# Mutating a minibinder against ubiquitin-related modifier 1

A leucine on a strand of ubiquitin-related modifier 1 sat in the middle of this binding site, flanked by an acidic loop and the C-terminal tail. The binder was a 76-residue helical miniprotein. All structures and outcomes here were computed, so they are plausible but untested predictions.

Target: MSSKAKLEEIPITVDFSGGLEMLFDNQRRHSISLPAKDTEGKPVTIAFLIDYICKKLMKDPRTDLFVLDNHIRPGILVLINDADWELEGEEAYEIQPNDNILFVSTLHGG

Starting binder: NKMLKEIDAAFEKVLSKKPYEEYLKKIDKIRESYERTGNRGRLLSDYVKFLRKLRKKGVPKSTTRRLTRAAKRRIL

This is the structural model for those sequences.
């Protein structure tokens, strides 16, 4: 099977900082593979990733420190390949192979 | 502060002196806020918000991404 068969999964890196890593057993960087399509056959987006993070990566039950009303909590900075996600489409940004997505809490520094 | 000096140097290296001198005062305020709070997440967010404004004034996306990465590397 060639890499084309693996186009059904998309490798990405997800990073957490600003204290968020505490929700993930203090692991800052996560290399994961996402399906290329959601259950409705649509390309996966940051919205899909946020749900995936809560259900598959988070080790702490306090999801409200990350997500509020199915959206990233206010006060969390999101960068997509070092670009402000606000300029990339936010939750609707379609994830690409080898993307790096960084989540940083601004509530507690250190 | 070495971190802040390195970020300032990266911004100056990429942005020309004019109109960059006008923006140095805003960077000074970001630095002063960090020196008061020690909040690295907020520091990075403040730089990103500043760079968002530069995008609106015509600074290319590639330039603001480079500066964001430079700040991120020093802060995180």
């Amino acid at each position: 099977m060639s890499s084309k068969a693996k186009l059904e999964e998309i490798p990405i890196t997800v990073d957490f900082s600003g204290g968020l890593e505490m929700l993930f057993d203090n692991q800052r960087r996560h290399s994961i593979s996402l399906p290329a399509k959601d259950t409705e056959g649509k390309p996966v987006t940051i919205a899909f990733l946020i749900d995936y993070i809560c259900k598959k990566l988070m080790k702490d039950p306090r999801t409200d420190l990350f997500v509020l009303d199915n959206h990233i909590r206010p006060g969390i900075l999101v960068l997509i390949n070092d670009a402000d996600w606000e300029l990339e489409g936010e939750e609707a940004y379609e994830i690409q192979p080898n993307d790096n997505i960084l989540f940083v809490s601004t509530l507690h520094g250190g | 502060n070495k971190m802040l000096k390195e970020i300032d140097a990266a911004f100056e290296k990429v942005l020309s002196k004019k109109p960059y001198e006008e923006y140095l005062k805003k960077i000074d305020k970001i630095r002063e806020s960090y020196e008061r709070t020690g909040n690295r997440g907020r520091l990075l967010s403040d730089y990103v918000k500043f760079l968002r404004k530069l995008r609106k004034k015509g600074v290319p996306k590639s330039t603001t991404r480079r500066l964001t990465r430079a700040a991120k590397r020093r802060i995180l």

In the starting design, the first running best, helix 3 laid L44 and V48 against target L77. R52, on the same helix, and K61 and K72, on helix 4, formed salt bridges with the acidic loop. Residues below are the binder's unless marked as the target's.

## Step 1: S45T, R69K

S45T with R69K left the ranking about level. Threonine, like serine, only grazed target L77 and T106, while lysine kept a positive charge against target D82. Neither conservative mutation was retained.

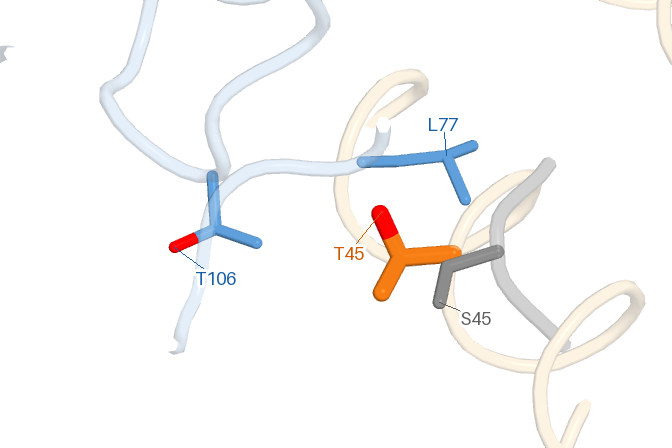
S45T beside target L77 and T106, with the old side chain gray, the new one orange and target residues blue. Each close-up shows one of several predicted models, with close polar atoms joined by dashes; the discussion ignores those that don't recur across predictions.

## Step 2: R42Y, T68W

R42Y and T68W were predicted to weaken binding greatly. Tyrosine lost the arginine's contact with target T106. Tryptophan still met target L79 and D82, but L44 left target L77 and N39 lost its hydrogen bond to the tail, suggesting that added bulk displaced the binder.

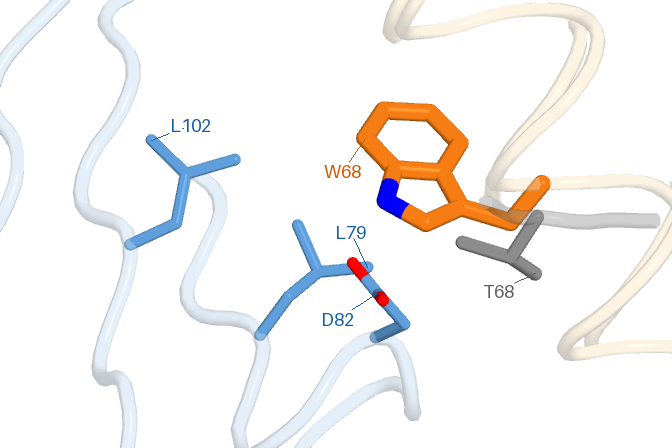
T68W with target L79, D82 and L102.

## Step 3: L44K, R69L

L44K with R69L ranked far lower, and the complex could not be modelled reliably. L44 had rested on target L77, and R69 on target D82. Putting a charge against the leucine and a hydrocarbon against the aspartate plausibly mismatched both surfaces.

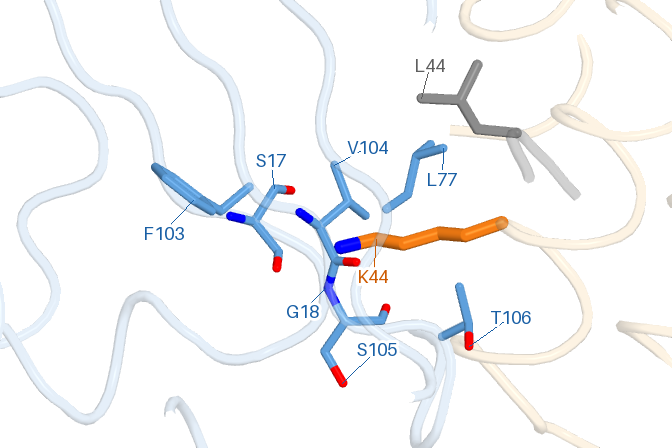
L44K overlaid on the earlier pose, near target L77 and V104.

## Step 4: N39D, R65S, K72F

N39D, R65S and K72F came out far behind in the prediction. Positions 39 and 65 lost their hydrogen bonds to the backbone of target T106 and N81, respectively. Phenylalanine lay against target L79 and L102 but gave up the salt bridge to target D82. The extra nonpolar contact apparently could not offset these losses.

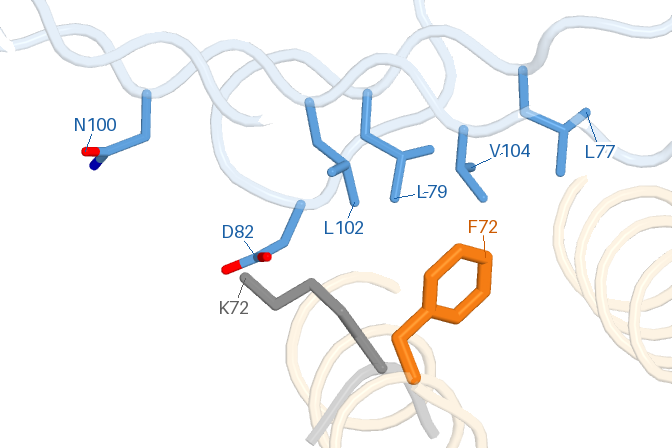
K72F among target L79, D82 and L102.

## Step 5: R40D, R52F, K72V

R40D, R52F and K72V ranked lower. F52 and V72 preserved packing but lost the salt bridges to target D84, E86 and D82, although K49 picked up the first two. Position 40 stopped brushing target G110. Removing positive charge probably suited this acidic site poorly.

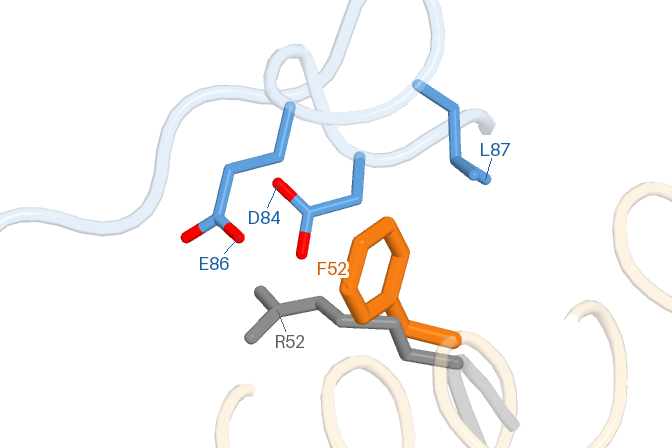
R52F beside target D84, E86 and L87.

## Step 6: S45P, R65L

S45P plus R65L was predicted to weaken binding sharply. Proline gained packing against target L77 and V104 but may have distorted helix 3, and N39 lost its hydrogen bond. Leucine stayed against target D82 and A83, yet could not bond to the backbone of target N81.

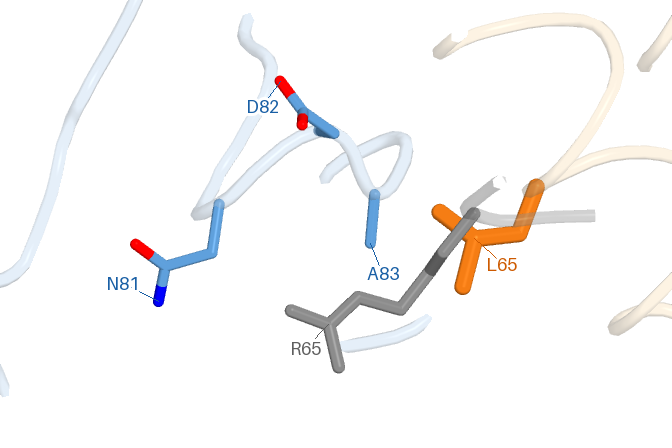
R65L with target N81, D82 and A83.

## Step 7: S45A, R52Q, R69N

S45A, R52Q and R69N came out about even and were not kept. Alanine settled against target L77, while Q52 and N69 hydrogen-bonded to target E86 and D82, respectively. K49 took over the salt bridges to target D84 and E86, perhaps cushioning the loss of R52.

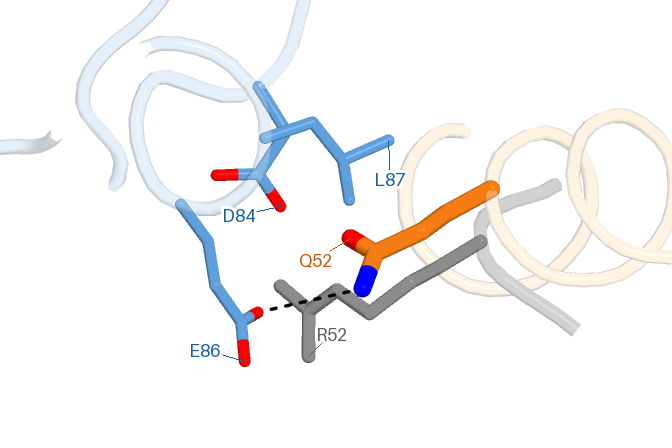
R52Q facing target D84, E86 and L87.

## Step 8: N39F, R40A, R42A

N39F, R40A and R42A fell behind in the prediction. Phenylalanine traded the hydrogen bond to target T106 for contact with target H108, and the alanines scarcely reached the tail. A looser hold on that segment was a likely cause.

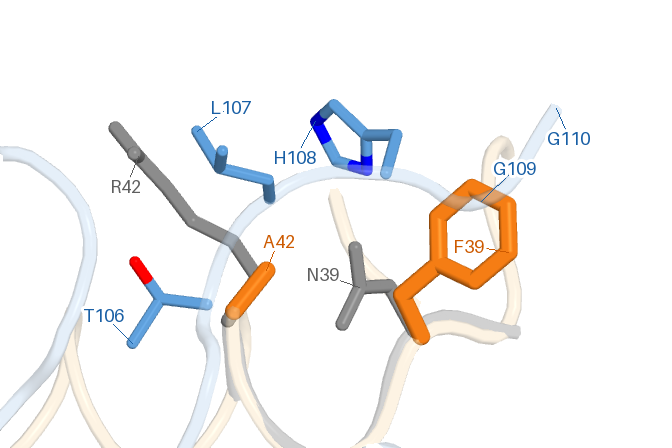
N39F and R42A along target T106 to G110.

## Step 9: N39Y, L44I, R65L

With N39Y, L44I and R65L, the design ranked far lower and had no dependable placement. The original side chains had engaged target T106, L77 and N81, respectively. With so much changed at once, the effect of isoleucine alone remained unknown.

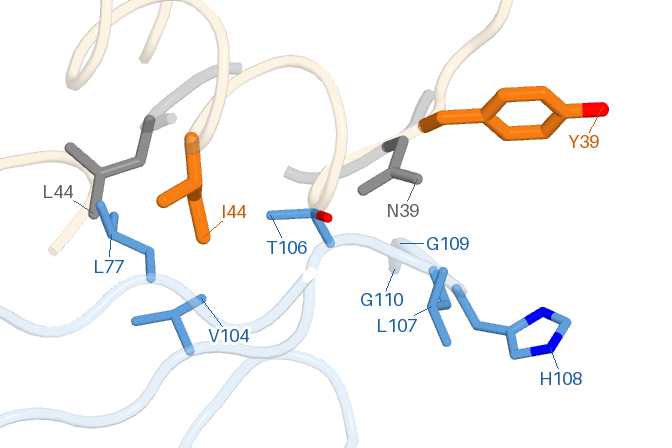
N39Y and L44I superimposed on the earlier pose, near target L77 and T106.

## Step 10: N39D, R69H

N39D with R69H was predicted to weaken binding. Histidine gained a hydrogen bond to target D82, but aspartate lost the one to target T106 and leaned on target H108 instead. The salt bridge from K61 to target E88 also disappeared. The starting design remained the running best.

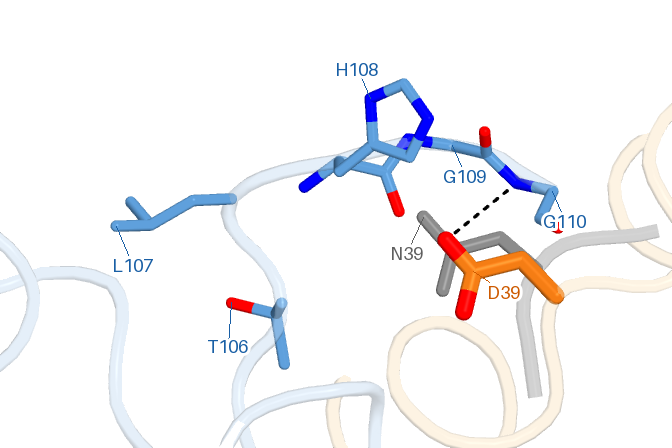
N39D near target T106, H108 and G109.

## Step 11: K26R, I27K, D46N

K26R, I27K and D46N came out ahead in the prediction and became the running best. Positions 26 and 27 on helix 2 and 46 on helix 3 made no lasting target contact before or after. R42 gained a hydrogen bond to the backbone of target T106. A more positive net charge may have helped, but direct contacts at the mutated positions did not explain the gain.

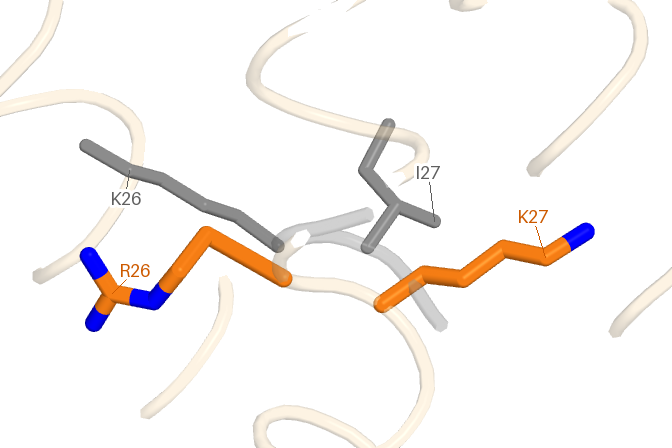
K26R and I27K, with no target residue near enough to draw.

## Step 12: S16P, R40A

Adding S16P and R40A to the new running best made little difference to its rank, and neither was retained. Neither loop position 16 nor position 40 on helix 3 held the target in either form, so R40 appeared dispensable.

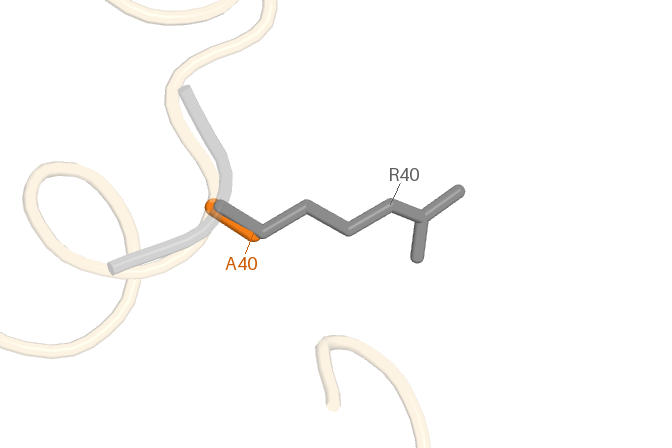
R40A, with no target residue within drawing range.

## Step 13: G38P, N39T

The loop mutations G38P and N39T ranked about level and were set aside. P38 stayed clear of the target, T39 only skimmed the tail, and the hydrogen bonds to target T106 vanished. New packing elsewhere, including V48 on target L79, may have compensated.

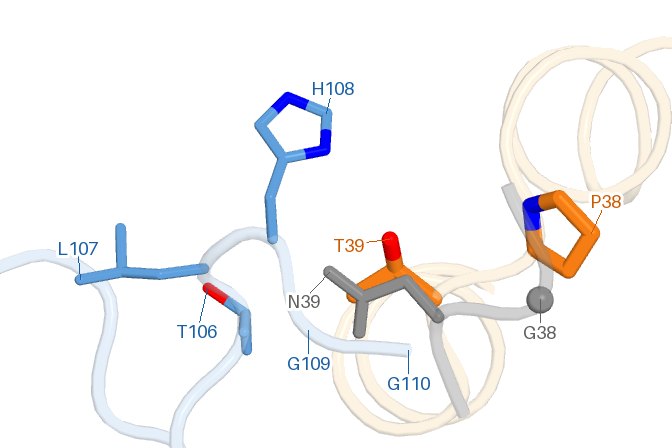
N39T and G38P beside target T106, L107 and H108.

## Step 14: G41L, L44Q, K61V

G41L, L44Q and K61V came out far behind, with no trustworthy predicted complex. G41 had lain close to target V104, S105 and T106, where leucine may not have fitted. The other mutations removed a nonpolar partner of target L77 and the charge that had paired with target E88.

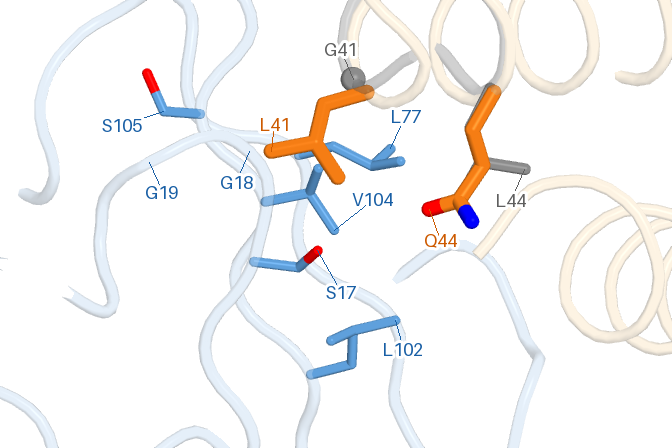
G41L and L44Q overlaid on the earlier pose, near target L77, V104 and S105.

## Step 15: R42S, K72M

R42S and K72M were predicted to weaken binding substantially. Serine lost the hydrogen bond to target T106. Methionine moved from target L102 to L79 and, being uncharged, could not keep the salt bridge to target D82. Either polar loss could have contributed.

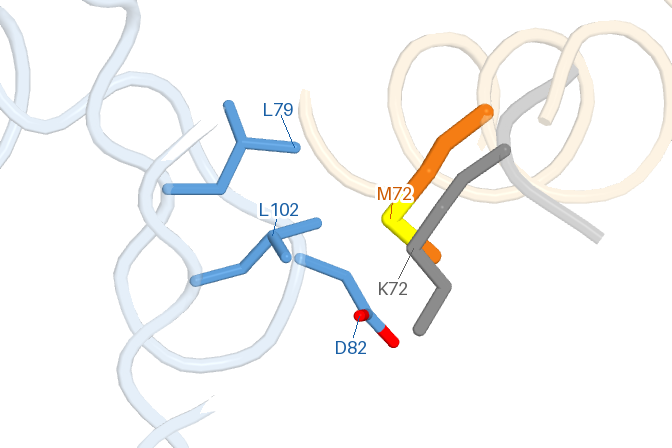
K72M with target L79, D82 and L102.

## Step 16: L44N, R69Q, L76Y

L44N, R69Q and L76Y ranked far lower, leaving the binding geometry uncertain. L44 had covered target L77, R69 had paired with target D82, and the terminal L76 had touched target S17. As with every earlier replacement of L44, a disturbed fit on the strand was a plausible cause.

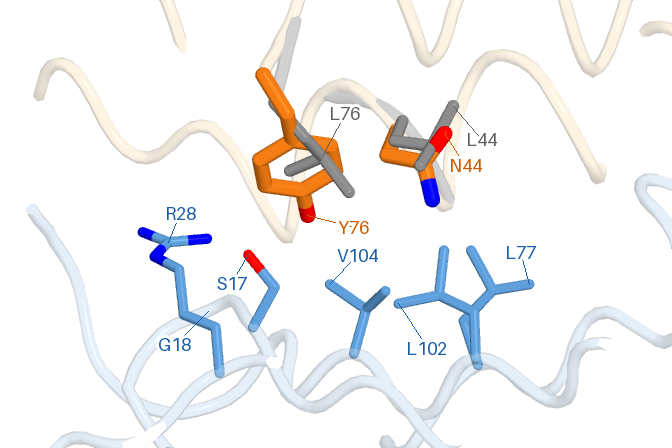
L76Y and L44N placed on the earlier pose, near target S17, R28 and L77.

## Step 17: V48H, L76M

V48H with L76M fell far behind in the prediction, and the binder could not be placed with confidence. V48 had nestled against target L77 and D84, where histidine was possibly too large or polar. The effect of methionine near target S17 could not be separated.

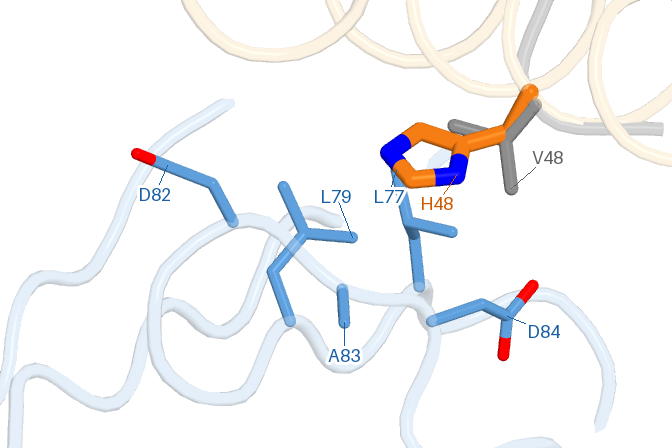
V48H superimposed on the earlier pose, near target L77, L79 and D84.

## Step 18: R42K, V48I, K72I

R42K, V48I and K72I ranked lower. I48 kept valine's contacts with target L77 and D84, but K42 lost the hydrogen bond to target T106. I72 touched target L79 and D82 without a salt bridge, again suggesting that this position preferred a positive charge.

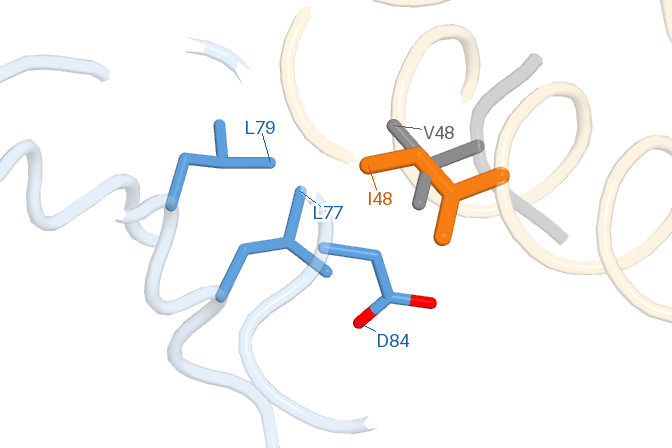
V48I against target L77, L79 and D84.

## Step 19: K5D, K72R

K5D and K72R were predicted to strengthen binding, and both entered the running best. Position 5 on helix 1 had no stable target contact in either form. Arginine preserved the salt bridge to target D82 and the packing on target L102. V48 regained target L79, R52 met target L87, and R55 paired with target E88. Arginine's broader charged tip may have improved the fit, though neither mutation was tested alone.

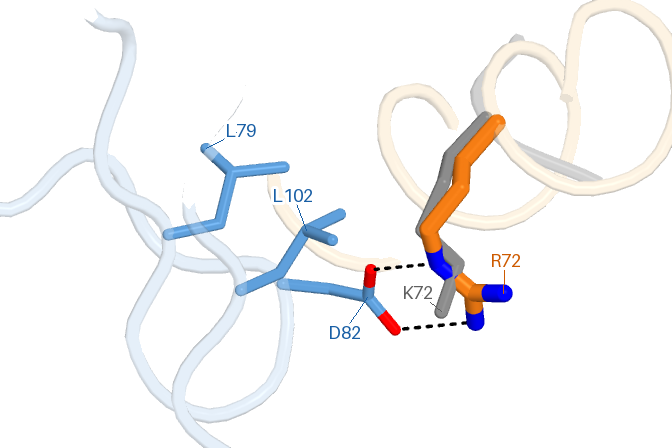
K72R beside target L79, D82 and L102.

## The final design

The design from step 19 was the overall best and ranked far higher than the start, with a confidently modelled interface. It carried K5D, K26R, I27K, D46N and K72R.

Final binder: NKMLDEIDAAFEKVLSKKPYEEYLKRKDKIRESYERTGNRGRLLSNYVKFLRKLRKKGVPKSTTRRLTRAARRRIL

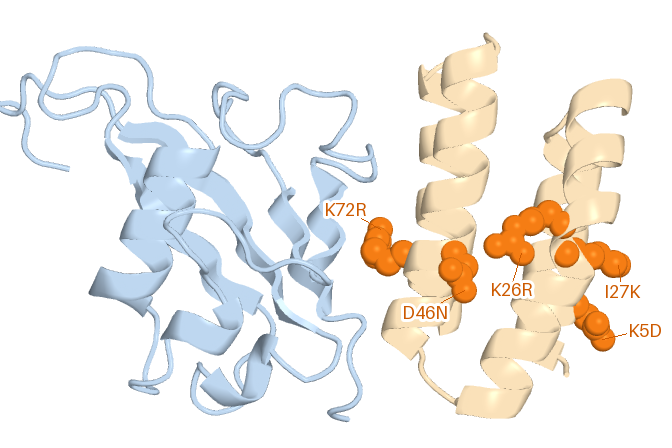
The final complex, with the target pale blue, the binder pale orange and the mutated side chains as orange spheres.

## What this target wanted

Because mutations always came in groups, preferences at single positions were inferred. The predictions favored a compact nonpolar center, with L44 and V48 over target L77, and V48 and a small T68 against target L79. Every design that replaced L44, even with isoleucine, fell far behind, as did those with histidine at 48 or tryptophan at 68.

Around that center, they favored long, positive side chains: arginine or lysine at 72 for target D82, and arginine at 65 for the backbone of target N81. R52, R55, K61 and R69 also met the acidic loop, although neutral hydrogen-bonding residues were tolerated at 52 and 69. N39 and R42 held the backbone of target T106, bonds that one variant shed without cost.

The predictions argued against crowding the center, making it polar, replacing R42, or putting hydrophobic side chains at 65 and 72.